Single substitutions in a nanobody designed against a YdhG-like protein

The target is a YdhG-like domain-containing protein from Actinomycetes.

Target sequence: MSEKTMTVNEYLDGVDPDFRTELERIRKLVIELVPSVEESMSYRMPTLKYKDRALVYFTASKKHMSFYPSSWAIDEFKDRLQGYKTSAHAIQFTLDKPLPTELIEDLVLFHKRQIDEDRH

Starting nanobody, numbered sequentially rather than by an antibody scheme: EVQLVESGGRLVRTGGSLRLSCAASGSTRSNYDDGWFRQAPGKEREVVAVILIGIGATWHADFVKGRFTISRDNAKNTVYLQMNSLKPEDTAVYYCVAERESTNEMYWGQGTQVTVSS

Predicted structure:
């Protein structure tokens, strides 16, 4: 790689300030929920890792933010995600419809449980 | 240590299609997130597409979304980049990458040249 590895803080310093505030909320919530997570950058995307595995990713584009709680969590919670634009891999959201705290917690704990049970 | 060999890069016309392959040896891909970067002359390397095994996901950069698709064939220990609707701006050396999930260590192929003519 021809450039230095960016930190999660450096990534967030480069996003729209309002998106940064919202991603910081999610970052802090996940850390509170799973205190042992470690932050890193993977393919230039912020990730929080639990037991050396990616627990979640979160990103911003020009128009929206994305939360990646795993394809398995998205599939499990599909009924609760109907109000959001989703793919098999990501939940897109915006400032006018942020992800509620309880939904984030449930998605994260689902994937954490799979990691604890050594599921893939 | 995983070793990666790209193949399939060549000259194609605008609007054409091409599939790049990345064969791995020395290790299986089971603990790696697989990806493709590209670098055009005089430009920085950029991430094109990745497979993120820890979350069961693929990700594609916005500049290739809808045109390129990353995939993996575990039986052949090979990752592919299917490239459709090629544009001159896609001209670059394409690098296969494997990133160890636990450490984020990256292993790089030597690159394969893709040239898209007008």
């Amino acid at each position: 790689m021809s450039e230095k590895t960016m930190t999660v803080n450096e990534y967030l310093d480069g996003v729209d300030p309002d998106f940064r505030t919202e991603l910081e909320r999610i970052r802090k919530l996940v850390i509170e929920l799973v205190p042992s997570v470690e932050e890193s950058m993977s393919y230039r995307m912020p990730t929080l890792k639990y037991k050396d595995r990616a627990l979640v990713y979160f990103t911003a584009s020009k128009k929206h933010m994305s939360f990646y709680p795993s394809s398995w969590a998205i599939d499990e919670f599909k009924d609760r995600l109907q109000g959001y634009k989703t793919s098999a891999h990501a939940i897109q959201f915006t400032l006018d419809k942020p992800l509620p705290t309880e939904l984030i917690e449930d998605l994260v704990l689902f994937h954490k449980r799979q990691i604890d049970e050594d599921r893939h | 240590e995983v070793q990666l060999v790209e193949s399939g890069g060549r000259l194609v016309r605008t609007g054409g299609s091409l599939r790049l392959s990345c064969a791995a040896s020395g290790s299986t891909r089971s603990n790696y997130d697989d990806g493709w970067f590209r670098q055009a002359p005089g430009k920085e390397r950029e991430v094109v597409a990745v497979i993120l095994i820890g979350i069961g996901a693929t990700w594609h950069a916005d500049f290739v979304k809808g045109r390129f698709t990353i995939s993996r064939d575990n039986a052949k220990n090979t990752v592919y980049l299917q490239m459709n609707s090629l544009k001159p701006e896609d001209t670059a050396v394409y690098y296969c990458v494997a990133e160890r999930e636990s450490t984020n260590e990256m292993y790089w192929g030597q690159g394969t040249q893709v040239t898209v003519s007008s």

All structures and outcomes here are predicted by a model, and none has been verified by measurement.

Problem: Val97, in the binder's CDR3, rests against target Tyr43. How does Val97→Ala compare with the starting design, the first reference?

Solution: It is far inferior by the score, and no reliable binding pose emerges. Alanine is probably too short to support the tyrosine ring. Valine stays.

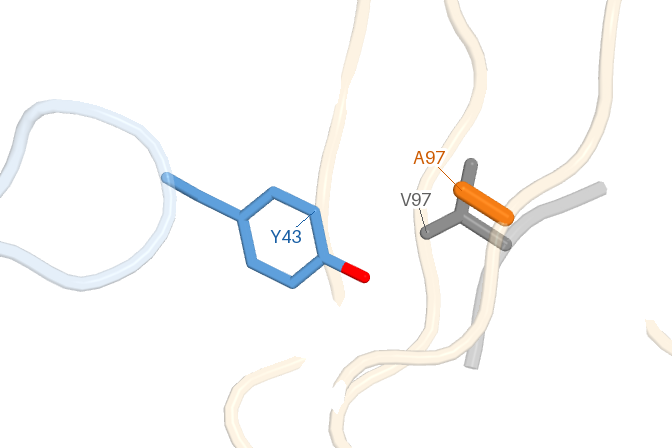
Val97→Ala beside target Tyr43, with the old side chain gray, the new one orange and the target blue. Throughout, dashed lines are the polar contacts of just the one model drawn; the text follows the consensus of the predictions, so the two can differ.

Problem: Binder Glu99, also in CDR3, hydrogen-bonds to target Ser42 and touches both it and Tyr43. What does Glu99→Asp do?

Solution: The variant is far inferior by the score and cannot be placed with confidence. Aspartate keeps the charge but is one carbon shorter, which suggests that reach matters.

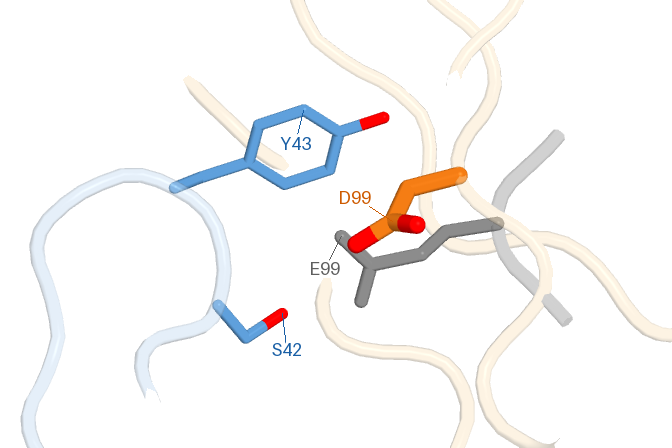
Glu99→Asp with target Ser42 and Tyr43.

Problem: What about Glu99→Leu, at the same contact with target Ser42 and Tyr43?

Solution: This too is far inferior, with no dependable pose. Leucine's side chain cannot hydrogen-bond, so the site seems to need a polar tip as well as length. Glutamate is kept.

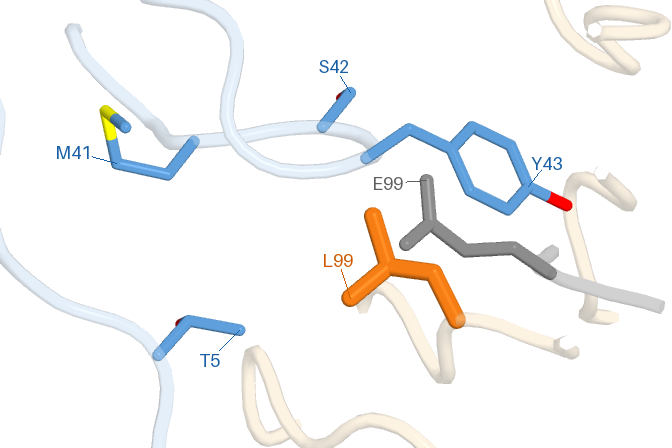
Glu99→Leu with target Thr5, Met41, Ser42 and Tyr43.

Problem: Asp34, in the binder's CDR1, only grazes target Tyr43. How does Asp34→Asn fare?

Solution: By the score it is far inferior, and it is dropped. Asparagine grazes the tyrosine just as lightly, while binder Asp33 gains contact with it. These contacts do not explain the loss.

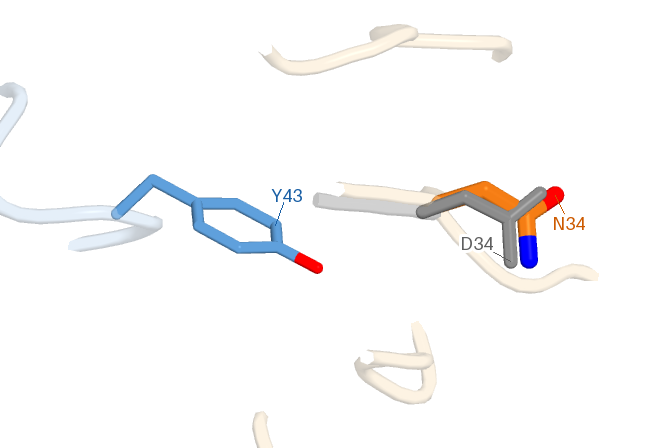
Asp34→Asn near target Tyr43.

Problem: Binder Gly35 hydrogen-bonds through its backbone to target Tyr43. What follows from Gly35→Ile?

Solution: The result is far inferior to the reference, and the model finds no convincing pose. A branched side chain probably fills space that the tyrosine needs to reach the backbone.

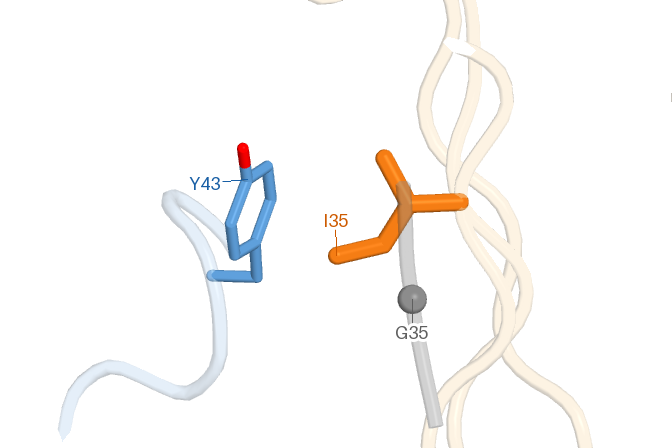
Gly35→Ile beside target Tyr43.

Problem: Binder Asp33 also makes a backbone hydrogen bond to target Tyr43. What is the effect of Asp33→Tyr?

Solution: The score rates it far inferior, so aspartate remains. The new ring lies against Tyr43, but the hydrogen bond is gone and the binder sits differently. The original arrangement may have no room for so large a residue.

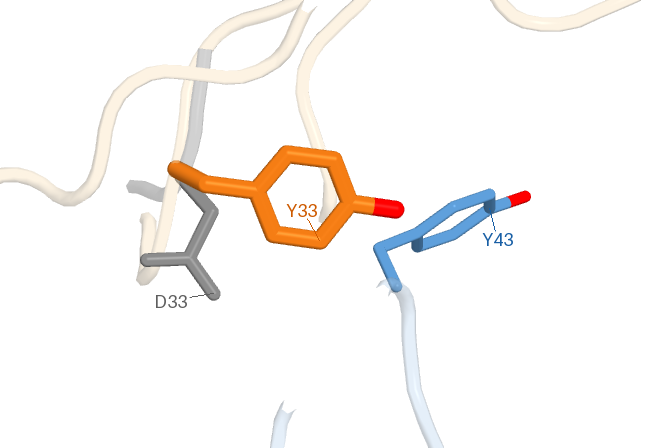
Asp33→Tyr at target Tyr43, with the old binder laid onto the new pose.

Problem: In CDR2, the backbone of binder Gly54 hydrogen-bonds to target His111. How does Gly54→Met compare?

Solution: It is far inferior by the score and yields no trustworthy pose. Methionine may crowd the target, or the loop may need a bend that glycine adopts more easily. The reference is unchanged.

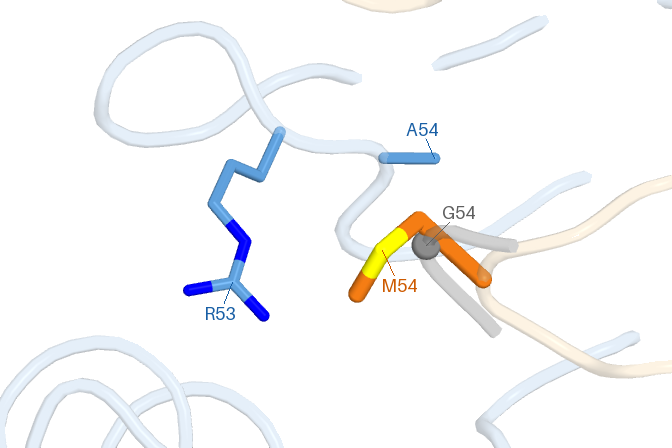
Gly54→Met with target Arg53 and Ala54.

Problem: Binder Ala98, in CDR3, has only marginal contact with target Tyr43. What happens with Ala98→Lys?

Solution: This variant is superior by the score and becomes the reference. Lysine scarcely meets Tyr43 either, though binder Asp33 now leans on it. That contact also appeared with Asp34→Asn, so it does not by itself explain the gain.

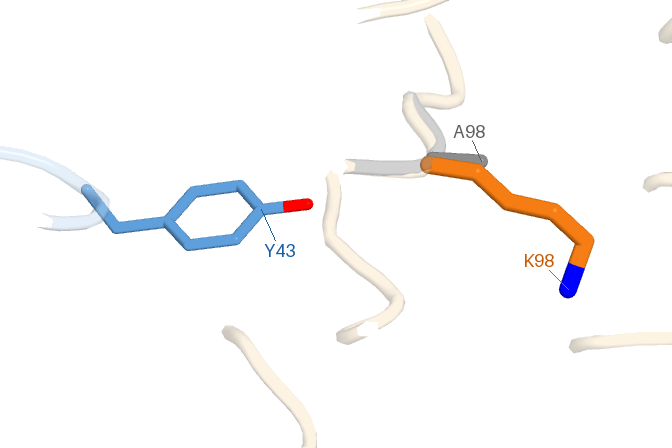
Ala98→Lys near target Tyr43.

Problem: Binder Glu101 lies against target Arg53 and hydrogen-bonds to the backbone of target Ala54, while its own backbone bonds to target Lys49. What does Glu101→Asp do?

Solution: It proves far inferior to the new reference, leaving the pose uncertain. The shorter acid probably cannot reach Ala54 while the loop holds Lys49. Glutamate stays.

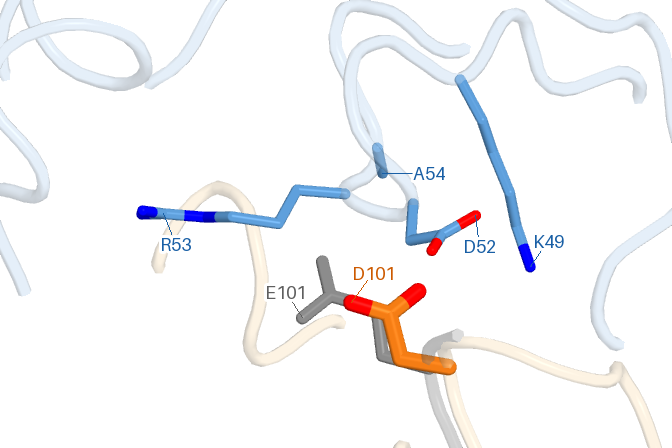
Glu101→Asp with target Lys49, Asp52, Arg53 and Ala54.

Problem: With Lys98 now in the binder, how does Val97→Ala fare at its contact with target Tyr43?

Solution: It is inferior by the score and is set aside. A pose is predicted this time, but alanine hardly reaches the ring, and binder Val47 loses contact with target Tyr43 and Arg44. Valine's bulk seems to help seat this target loop.

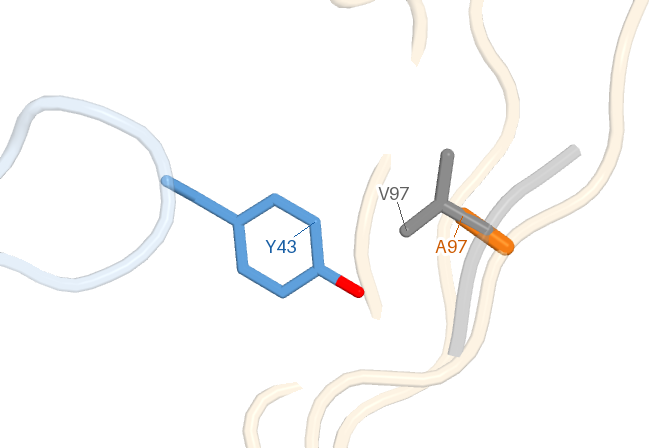
Val97→Ala in the Lys98 binder, beside target Tyr43.

Problem: What does Gly35→Val do where the binder's backbone bonds to target Tyr43?

Solution: The variant is far inferior by the score, with no reliable placement. Valine is smaller than isoleucine but presumably still obstructs the tyrosine. Glycine is retained.

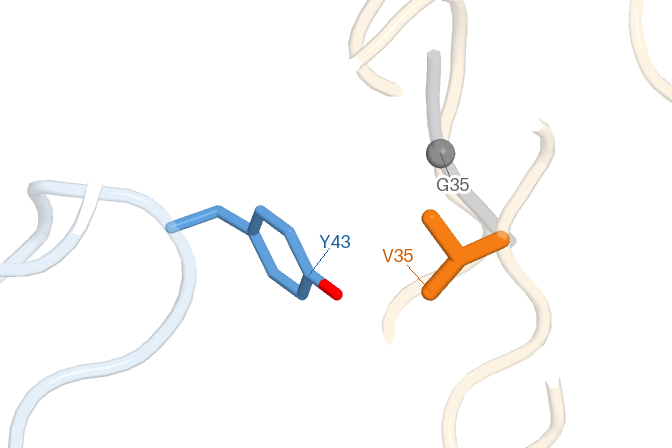
Gly35→Val beside target Tyr43.

Problem: Binder Asp33 now touches target Tyr43 as well as bonding to it through the backbone. How does Asp33→Asn compare?

Solution: It is superior by the score and joins Lys98 in the reference. Both contacts persist, and binder Glu99 gains a hydrogen bond to the Tyr43 backbone. Removing a negative charge while keeping the shape may let that glutamate settle closer.

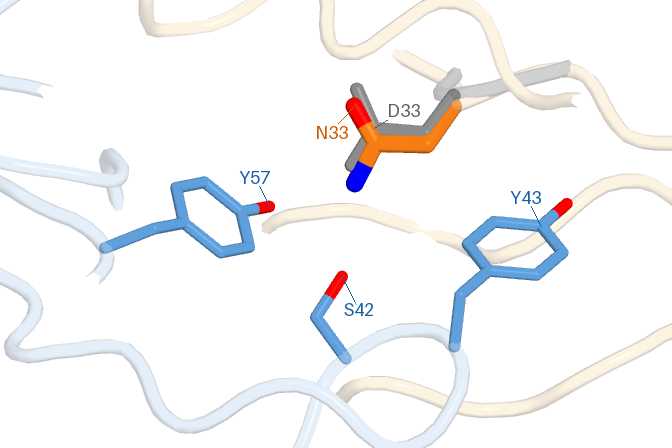
Asp33→Asn with target Ser42, Tyr43 and Tyr57.

Problem: Binder Thr58, in CDR2, hydrogen-bonds to target His89 through both backbone and side chain. What comes of Thr58→Ile?

Solution: The substitution is inferior by the score and is not kept. Isoleucine retains the backbone bond and rests on the histidine, and binder Gly56 gains a backbone bond to it. Apparently these do not make up for the lost hydroxyl.

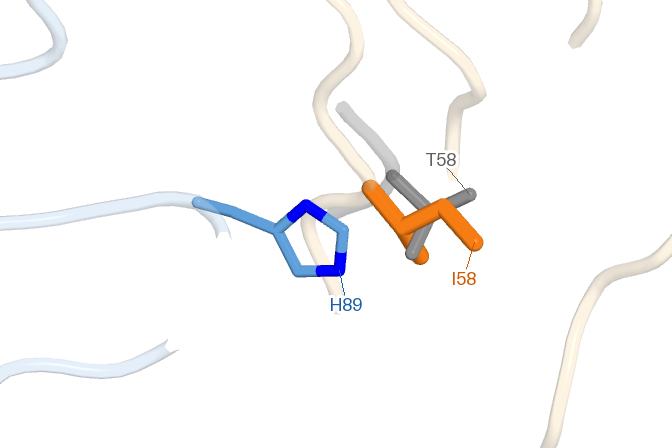
Thr58→Ile beside target His89.

Problem: Binder Asn33 meets target Tyr43 through packing and a backbone hydrogen bond. What about Asn33→Ser?

Solution: Serine is far inferior by the score, and no credible pose is found. Taken with the tyrosine variant, this suggests a space suited to a medium-sized side chain. Asparagine stays.

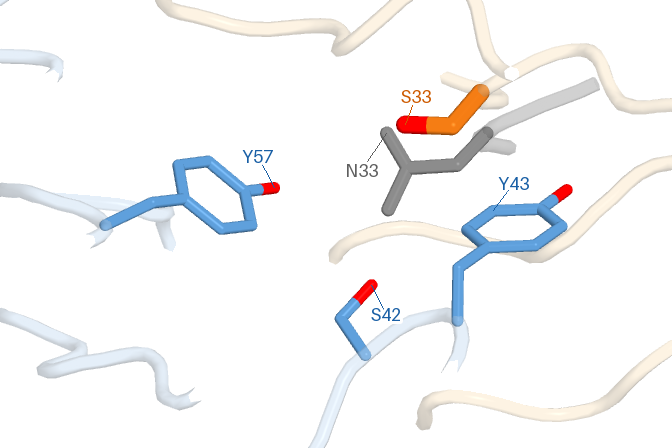
Asn33→Ser with target Ser42, Tyr43 and Tyr57.

Problem: Binder Asn104, in CDR3, hydrogen-bonds to target Ser40 and Lys49. How does Asn104→Trp fare?

Solution: It is far inferior to the reference and is discarded. Tryptophan gives up both bonds, instead touching target Ser42, Lys49, Arg53 and Ala54 and bonding to the Asp52 backbone. Binder Glu101 and Ser102 lose their backbone bonds to Lys49, and binder Glu99 loses its bond to the Tyr43 backbone. The large ring probably makes its contacts at the expense of the loop's polar network.

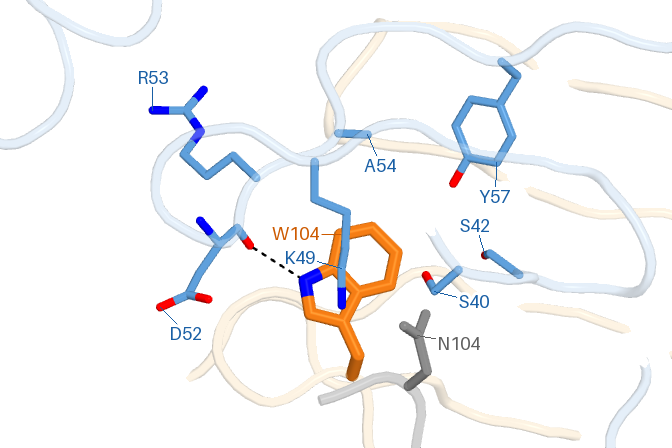
Asn104→Trp with target Ser40, Ser42, Lys49, Asp52, Arg53 and Ala54.

Problem: Binder Gly56, in CDR2, makes a backbone hydrogen bond to target Ser71. What is the effect of Gly56→Asn?

Solution: By the score the variant is superior, and it becomes the reference. Asparagine hydrogen-bonds to Ser71, lies against it and target Trp72, and bonds through its backbone to target His89. Binder Asn33 gains a bond to target Tyr57, and binder Ala57 now touches target Tyr68. Binder Ile55 loses contact with target Ala54 and a backbone bond to Ser71. A polar side chain where there was none seems worth that trade.

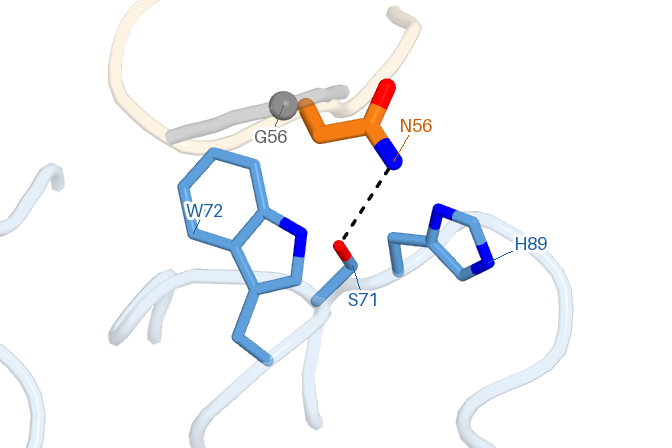
Gly56→Asn with target Ser71, Trp72 and His89.

Problem: Binder Asn31, in CDR1, has no consistent contact with the target. What does Asn31→Asp change?

Solution: The score is about level, so the reference stands. Aspartate finds no lasting partner either, which may be why the added charge matters little, although binder Asn33 loses its bond to target Tyr57.

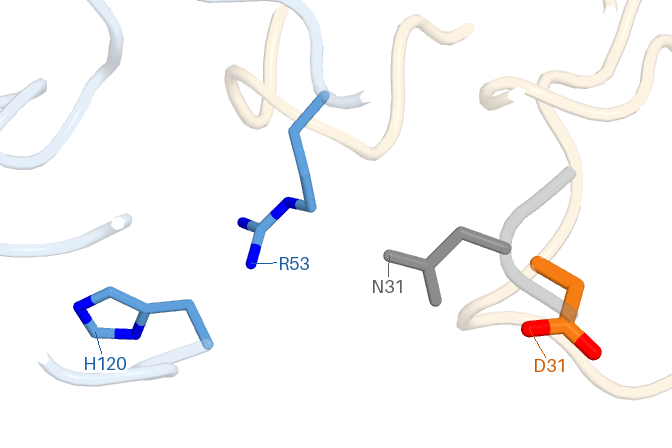
Asn31→Asp with target Arg53 and His120.

Problem: In the present reference, binder Thr58 only brushes target Tyr68 and Ala88. How does Thr58→Leu compare?

Solution: The two are roughly equivalent by the score, and threonine stays. Leucine rests on target His89 and bonds to it through the backbone. Binder Asn56 switches its backbone bond from His89 to target Ser71, and binder Ile55 regains target Ala54. However, binder Asn33 loses its bond to target Tyr57, and binder Ala57 leaves target Tyr68. The changes plausibly cancel, and unlike the isoleucine variant, this one has no hydroxyl bond to forfeit.

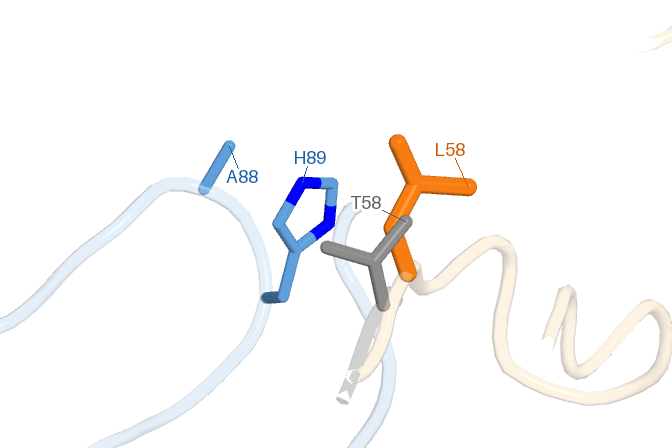
Thr58→Leu with target Ala88 and His89.

Problem: Binder Ala57 sits against target Tyr68 and His89. What follows from Ala57→Asn?

Solution: It is far inferior by the score, and alanine is kept. Asparagine still touches His89 and bonds to the backbones of target Ala88 and His89, but it leaves Tyr68. Binder Asn33, Arg45 and Val97 lose hydrogen bonds to target Tyr57, Arg44 and Tyr43, respectively. The larger residue may nudge the whole binder out of position.

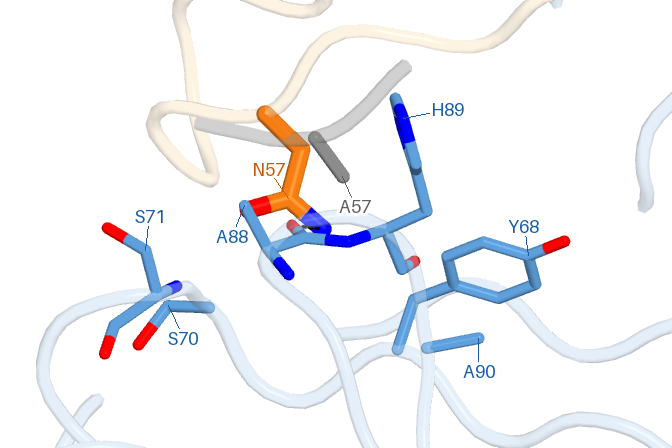
Ala57→Asn with target Tyr68, Ser70, Ser71, Ala88, His89 and Ala90.

The best design carries Asp33→Asn, Gly56→Asn and Ala98→Lys. It is far superior to the start by the score, and its interface is predicted with confidence.

Final sequence: EVQLVESGGRLVRTGGSLRLSCAASGSTRSNYNDGWFRQAPGKEREVVAVILIGINATWHADFVKGRFTISRDNAKNTVYLQMNSLKPEDTAVYYCVKERESTNEMYWGQGTQVTVSS

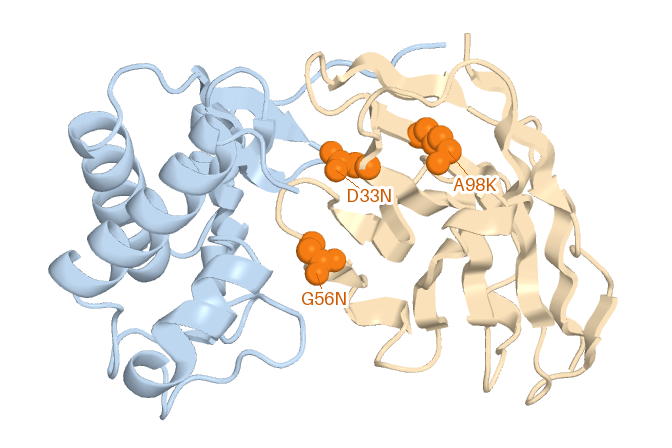
The final complex, with the target pale blue, the binder pale orange and the side chains that differ from the start as orange spheres.

The predictions favor a binder that fits closely around target Tyr43. That means glycine at binder position 35, valine's bulk at 97, a neutral amide at 33 and a long, polar glutamate at 99. Binder Phe37, Val47, Val50 and Met106 add hydrophobic contacts to the tyrosine but were not varied. Lysine is favored over alanine at 98, and aspartate over asparagine at 34, for reasons the contacts leave open.

Further along CDR3, the predictions favor Glu101 and Asn104, whose hydrogen bonds engage target Ser40, Lys49 and Ala54. In CDR2 they favor small residues at 54 and 57, and asparagine at 56 facing target Ser71 and Trp72. Threonine or leucine serves at 58, whereas isoleucine was inferior where tried. They disfavor shortening either glutamate or adding bulk at 35, 54, 57 or 104, since even a residue that gains contacts of its own can cost hydrogen bonds elsewhere.